The starting design was a 116-residue nanobody, and it had no settled place on its target, an XRE family transcriptional regulator from Lachnospiraceae. The two chains could be modelled together, but not in an arrangement worth trusting. Every structure and outcome here came from computation, not from an assay.

Target sequence: MKNRILKIRKDNKLTQDAFAERLNLSKNFVWMLEKGERIASDRTIADICREFSVNERWIRTGEGEMYKEIEDEVAEVVSELLEESNPFYDLIIGIMETYQGLDSKSQELLKNSAQRLLDNLKKRD

Starting nanobody: EVQLVESGGGLVQAGGSLRLFCAASGFTFSSSIMAWLRQAPGKRREWVALITSSGKALYADSVKDRFTISRDNAKNTVSLQMNSLKPEDTAIYFCARLFGIIFDLWGQGTQVTVSS

Here is the predicted structure of the unmutated complex.
């Protein structure tokens, strides 16, 4: 968690003072969170996620997308891929159905490949 | 145990309404993208609605303005309010979790039957 809190601050190009001010925390408390000397409470995590639009699952576990806006973009791309008018609809559904019958190593490989495809589709615009 | 359980299905007359529920357990529900899909007899499974962790909802064109997806993160539930039901809405409705572009967790489904 400490490294993800540091990443949020650096991504937003904030000093520890400025980061603390936006969260109504002291600079020393932010320093302690980033060093791992203190563990962020549920309230502090919620405040960080609200202020910086960060996904709470990501800050707690490192899983998923860091920013909520990126998650919304993923959902929009998926909704477009699953439109009935999409000529590739049957292929996309077939891939999703095939996933259910795979072993866990093959499922992980397909998830990773699907994520790379999604990243490529987002770059087309 | 990671699990999705649907409920609220049944028989309803055309023009009627029905509300489906999906109970989630064993994973961090509040940060997951959740969806409803359906499968009519002899047809392929089709997408109905998605909801993001921030509460953004997206719908298939066939159900837009008639169905509403919502989530309750305190109860770990996703709901589907279905209004103005048509015989064409007859299907088994599945709750699912979206990971990337893959639905990697599914419920067992709940039957919805719309009579004319």

Residues are numbered sequentially along each chain, not by an antibody scheme. A script chose the edits and applied them to the best design so far, the incumbent. CDR1, CDR2 and CDR3 are the nanobody's binding loops.

## Design 1: I33N

I33N seemed not to matter for predicted binding. It replaced a hydrophobic CDR1 side chain with a polar amide, which in the new model rested against the target's Glu71. The uncertain starting pose offered no contact to compare it with, and the starting design remained the incumbent.

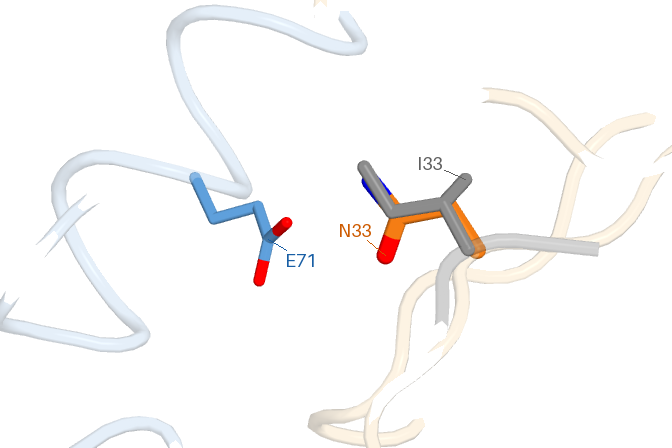
I33N beside target Glu71, with the old side chain in gray, the new one in orange and target residues in blue. The close-ups each come from a single predicted structure, whose polar contacts are dashed; only those that persist from model to model count as bonds in the text.

## Design 2: S54P

With S54P, predicted affinity stayed near the incumbent's. Proline removed a hydroxyl from CDR2 and restricted its backbone, but the nanobody's placement was still unresolved. The edit was not kept.

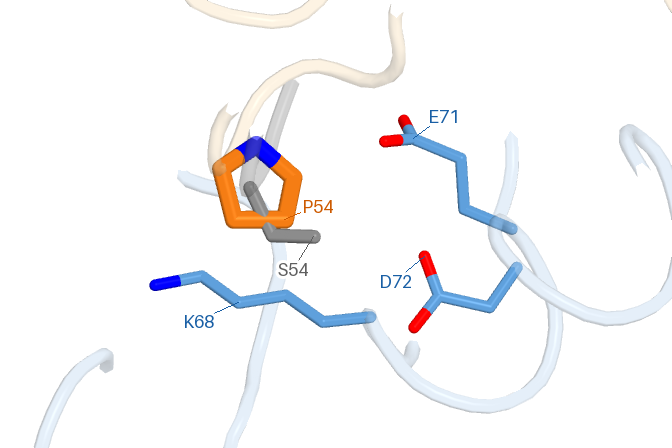
S54P with target Lys68, Glu71 and Asp72.

## Design 3: F103Y

F103Y lowered predicted affinity. It added a hydroxyl to an aromatic ring in CDR3, which can be costly if the group is buried without a partner. Neither version had a reliable pose to test that idea against, and Phe103 stayed.

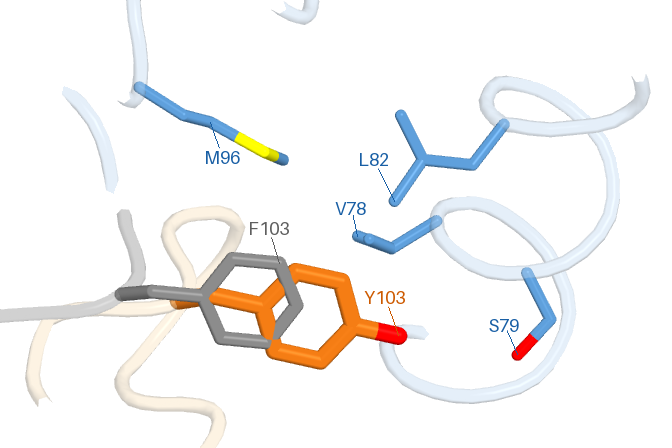
F103Y with target Val78, Ser79, Leu82 and Met96.

## Design 4: F99Q/I101F

In terms of modelled binding, F99Q/I101F was neither a gain nor a loss. CDR3 gave up an aromatic ring at one position and acquired one two residues along. No dependable interface emerged, and both edits were dropped.

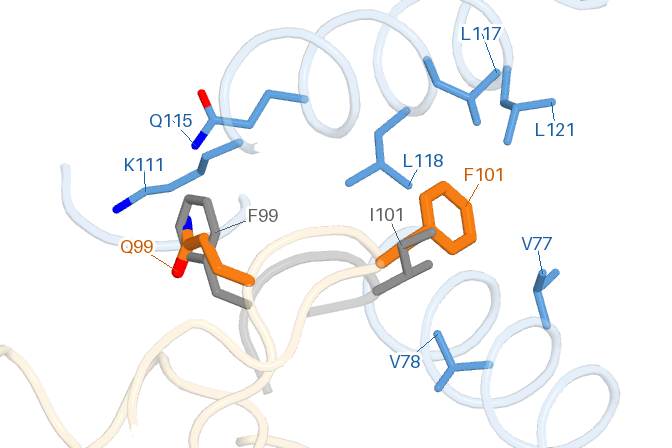
F99Q/I101F with target residues including Val78, Lys111, Gln115 and Leu118.

## Design 5: I101L

I101L appeared to make no difference to predicted binding. This CDR3 swap moved a branch in the side chain while preserving its size and greasiness. The pose remained uncertain and the incumbent unchanged.

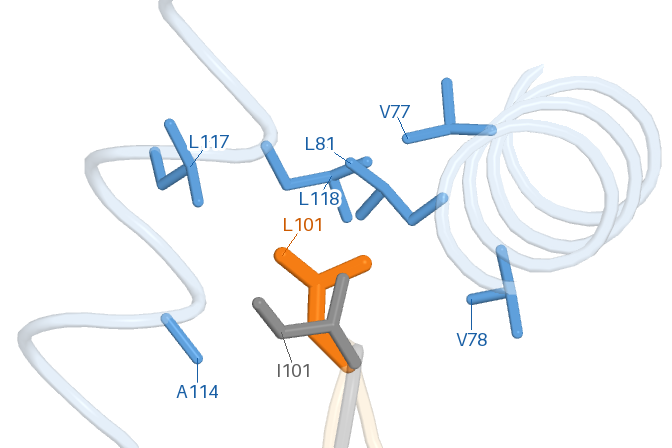
I101L with target residues including Val78, Leu81, Leu117 and Leu118.

## Design 6: F99Y

F99Y retained about the incumbent's computed affinity. Tyrosine gave CDR3 a new hydrogen-bonding group, but the model could not place the nanobody well enough to identify a partner for it. The edit was set aside.

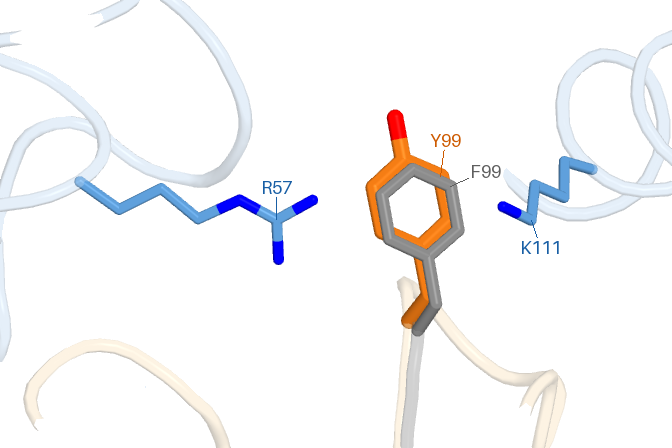
F99Y with target Arg57 and Lys111.

## Design 7: S53R/S54E

S53R/S54E brought predicted affinity down. Neighbouring serines in CDR2 became long, oppositely charged residues, which need more room and are harder to strip of water. Without trustworthy contacts, the cause of the loss stayed open, and the serines were kept.

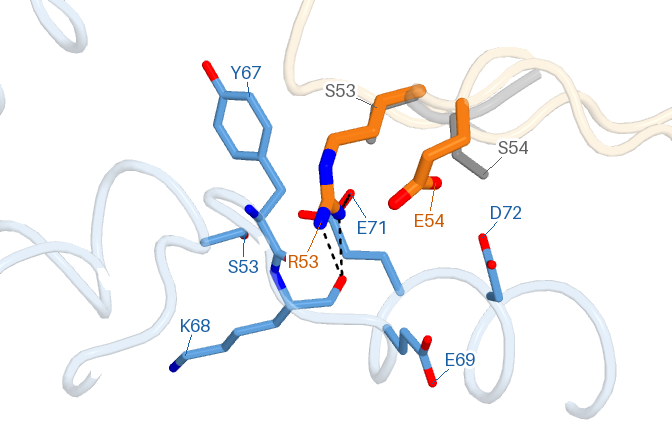
S53R/S54E, with the old binder laid onto the new pose, near target residues including Lys68, Glu71 and Asp72.

## Design 8: S31G/I33L/L58T

For predicted binding, S31G/I33L/L58T was about level with the incumbent. CDR1 lost a small side chain and had another reshaped, while a CDR2 leucine became a smaller, more polar threonine. The complex was still ill defined, so the starting design carried on.

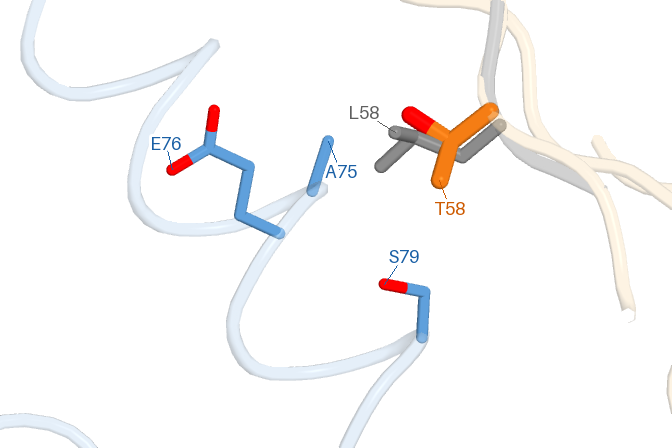
L58T with target Ala75, Glu76 and Ser79.

## Design 9: S32H/D104E

S32H/D104E seemed to help predicted binding, and this time the pose was clear enough to read. In CDR1, His32 lay against the target's Arg57 and hydrogen-bonded to it. In CDR3, Glu104 touched the target's Tyr99 and formed a salt bridge with its Lys111.

Histidine offers a flat ring as well as hydrogen bonding, and glutamate carries aspartate's charge one carbon farther out. The extra reach may have let both loops engage these basic residues on the target's helices, though neither edit was tested alone. This design became the incumbent.

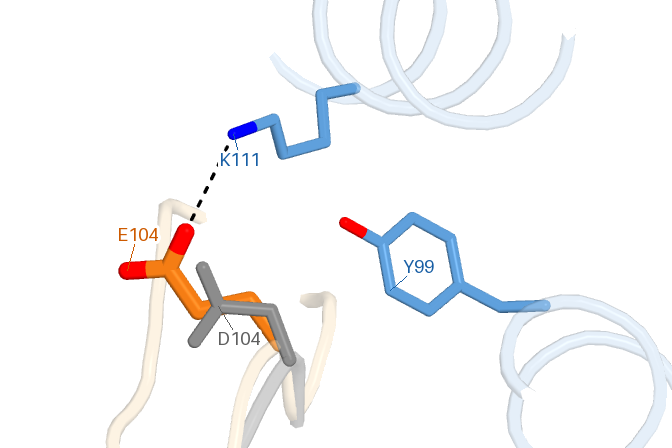
D104E with target Tyr99 and Lys111.

## Design 10: S31E/S53D/L58E

Predicted affinity diminished with S31E/S53D/L58E, and the pose became uncertain again. In the incumbent, CDR1's Ser31 touched target Arg57. In CDR2, Ser53 hydrogen-bonded to target Asn55 and Glu71, and Leu58 lay along a target helix at Ala75, Glu76 and Ser79.

Adding carboxylates near the target's Glu71 and Glu76 plausibly caused repulsion, although the loss could not be assigned to one edit. All three were discarded.

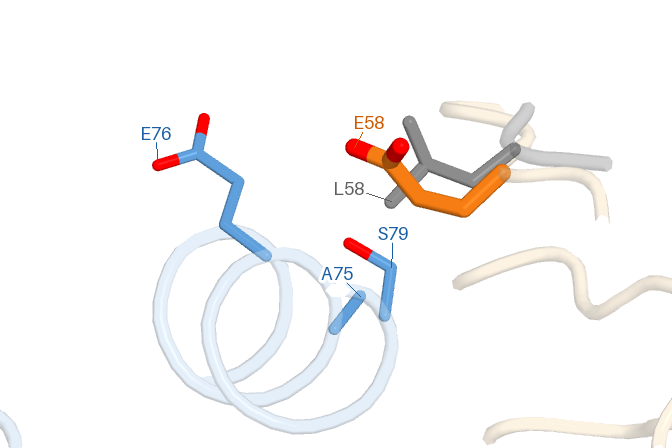
L58E with target Ala75, Glu76 and Ser79.

## Design 11: S53T/I102L

S53T/I102L left expected affinity essentially unchanged. Thr53 in CDR2 preserved serine's side-chain and backbone hydrogen bonding to target Glu71, though not the bond to Asn55. In CDR3, Leu102 still met target Tyr99 and Leu110 but traded Ala114 for Lys111, and the neighbouring Ile101 also lost touch with Ala114.

Keeping a hydroxyl at one site and a hydrophobic group at the other was apparently enough. With nothing gained, design 9 remained the incumbent.

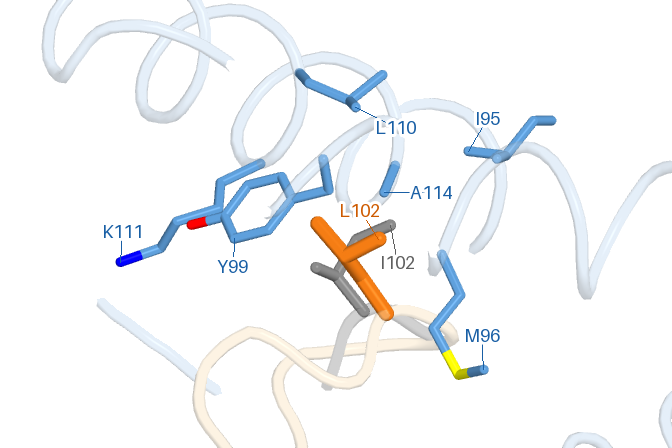
I102L with target residues including Tyr99, Leu110, Lys111 and Ala114.

## Design 12: S31T/T52I/F103V

In terms of computed binding, S31T/T52I/F103V was a step backward, and it left no reliable pose. Beforehand, Ser31 had touched target Arg57, and CDR2's Thr52 had hydrogen-bonded to target Asp72. The ring of Phe103 had rested on target Leu82 and Met96, with a backbone hydrogen bond to Gln100.

Threonine added bulk at 31, isoleucine removed the hydroxyl at 52, and valine offered less hydrophobic surface at 103. Any of these could have contributed, and none was kept.

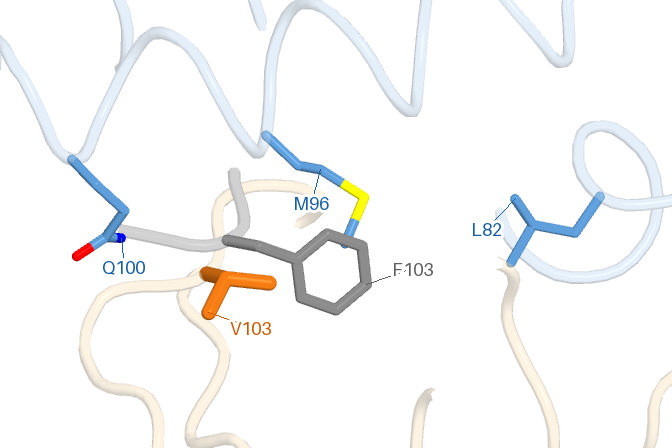
F103V with target Leu82, Met96 and Gln100.

## Design 13: L58F/F99Y/G100Y

L58F/F99Y/G100Y appeared to help predicted binding a great deal. In CDR3, Gly100 had only grazed the target's Val74, Val78, Gln115 and Leu118. Tyr100 now filled space against Gly64, Val74, Ala114, Gln115 and Leu118, and hydrogen-bonded to Glu65 in a target loop. Next door, the binder's Phe99 had contacted only Lys111. As tyrosine it also reached target Arg57, Glu63, Gly64 and Ala114, with a hydrogen bond to the Gly64 backbone.

In CDR2, Phe58 covered the same target residues as the leucine had. Elsewhere, framework Leu37 and Trp106 met target Met96, and the binder's Ser54 met Lys68, while its Lys56 lost a salt bridge and packing with target Glu76.

Tyrosine probably suited this site because its ring could lie against helices while its hydroxyl reached the adjoining loop. The edits came together, however, and F99Y alone had made no difference in the starting design. All three passed into the new incumbent.

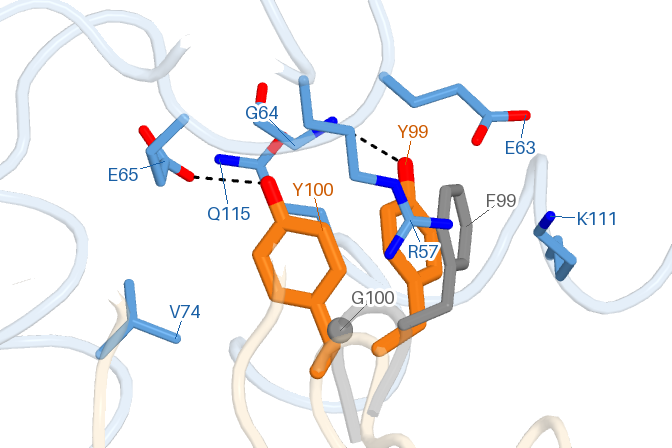
F99Y/G100Y with target residues including Arg57, Gly64, Glu65, Val74 and Lys111.

## Design 14: I33K

With I33K, modelled affinity fell below the incumbent's. A lysine in CDR1 might have paired with target Glu71, but it merely rested there as isoleucine had, without a salt bridge. The binder's Tyr99 even gained a hydrogen bond to target Gln115, and its Glu104 gained packing against Lys111. The contacts did not explain the loss, and Ile33 stayed.

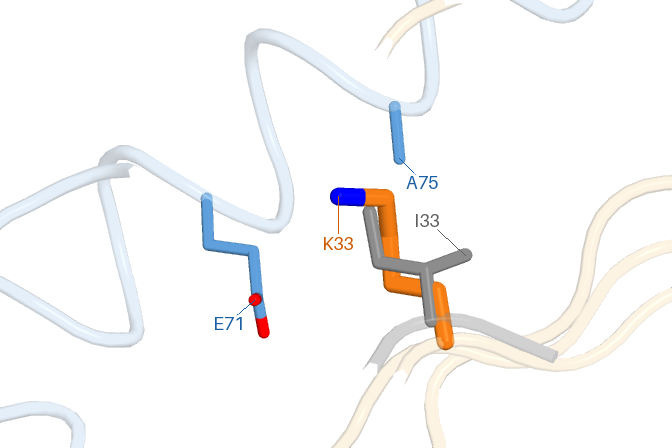
I33K with target Glu71 and Ala75.

## Design 15: S31G

S31G raised predicted affinity. Ser31 in CDR1 had pressed against target Glu56 and Arg57, whereas glycine only skimmed that surface. The adjacent Ser30 gained a hydrogen bond to Glu56. Over in CDR3, Ile101 reached target Leu121, while Phe103 lost contact with Leu82.

Removing the side chain may have let CDR1 settle more comfortably. The same edit had brought no gain in design 8, alongside other edits and without a defined pose, so its value probably depended on context. Here it was kept, giving a new incumbent.

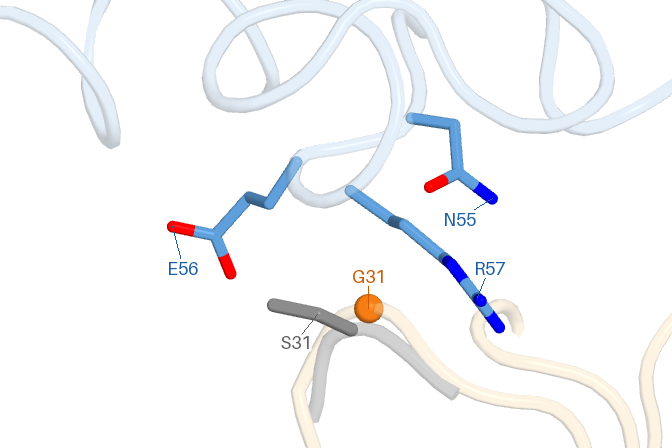
S31G with target Asn55, Glu56 and Arg57.

## Design 16: G31D/E104D

For predicted binding, G31D/E104D was a large step backward. Unlike glycine, Asp31 leaned on target Glu56 and Arg57 and hydrogen-bonded to their backbone. In CDR3, Glu104 had by now been forming salt bridges with both Arg57 and Lys111. The shorter Asp104 bridged only to Lys111, though it also touched target Tyr99 and made a backbone hydrogen bond with Gln100.

The binder's Ser30 and Ser53 lost their hydrogen bonds to target Glu56 and Asn55 respectively, its Ser54 left Lys68, and its Arg97 came close to the similarly charged Lys111. An acid crowding Glu56, reduced reach at 104, or both could have been responsible. The incumbent stood.

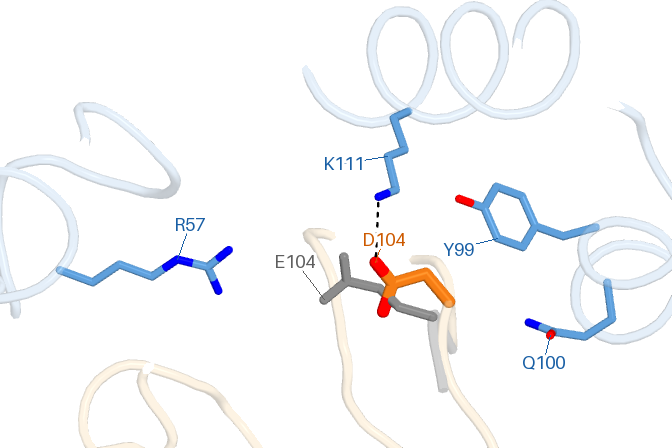
E104D with target Arg57, Tyr99, Gln100 and Lys111.

## Design 17: Y100H

Y100H seemed to hurt predicted binding badly. Histidine at this CDR3 position kept the hydrogen bond to target Glu65 and the contacts with Ala114, Gln115 and Leu118. It lost tyrosine's packing against Gly64, Glu65 and Val74.

The other loops shifted too. The binder's Thr28 hydrogen-bonded to target Arg57 and its Ile33 reached Val74 and Ala75, but Ser30 let go of Glu56, and Ser54 of Lys68 and Asp72. This single edit suggested that bonding to Glu65 was not enough, and that the larger, less polar ring mattered. Tyr100 stayed.

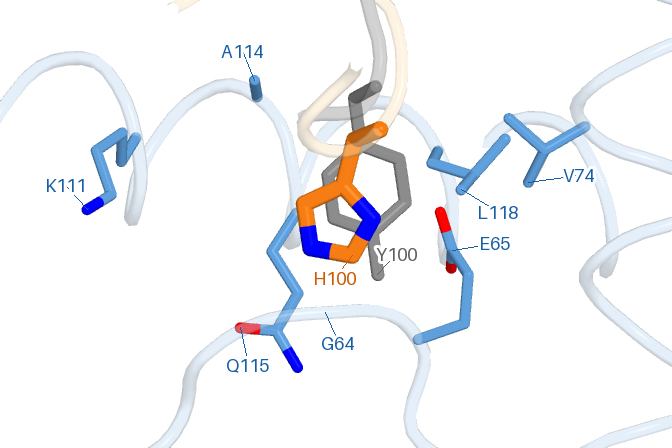
Y100H with target residues including Gly64, Glu65, Val74, Gln115 and Leu118.

## The final design and what the target favored

The best overall was design 15, carrying S31G/S32H/L58F/F99Y/G100Y/D104E. It had a confidently modelled interface and was predicted to bind far better than the starting nanobody.

Final sequence: EVQLVESGGGLVQAGGSLRLFCAASGFTFSGHIMAWLRQAPGKRREWVALITSSGKAFYADSVKDRFTISRDNAKNTVSLQMNSLKPEDTAIYFCARLYYIIFELWGQGTQVTVSS

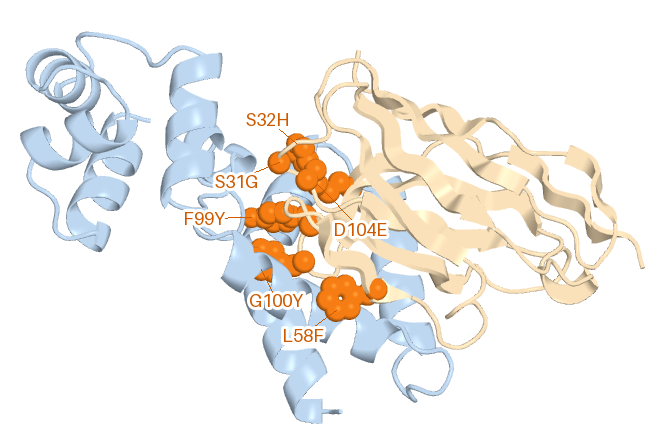
The whole final complex, with the target in pale blue, the binder in pale orange and side chains that differ from the start as orange spheres.

The predictions favored a binder whose CDR3 did much of the work. Tyrosines at 99 and 100 combined packing against target helices with hydrogen bonds to the Glu63 to Glu65 loop, and the evidence was most direct for Tyr100. Hydrophobic residues at 101 to 103 covered greasy helical surface, including target Val78, Met96, Leu110 and Leu118. Glutamate at 104 reached target Arg57 and Lys111, while histidine at 32 held Arg57 from the CDR1 side.

Around that core, the models preferred glycine at 31 and small hydroxyl-bearing residues at 52 to 54, facing target Glu71 and Asp72. Leucine or phenylalanine at 58 lay along the helix nearby, and framework residues extended the interface, with Trp47 on target Leu82 and Arg44 paired with Asp90.

The single changes to avoid, by these predictions, were histidine at 100, lysine at 33 and, at least in the starting design, tyrosine at 103. Combined edits gave less direct warnings against larger or acidic residues at 31, charged residues at 53, 54 and 58, losing the hydroxyl at 52, and shortening the side chains at 103 or 104.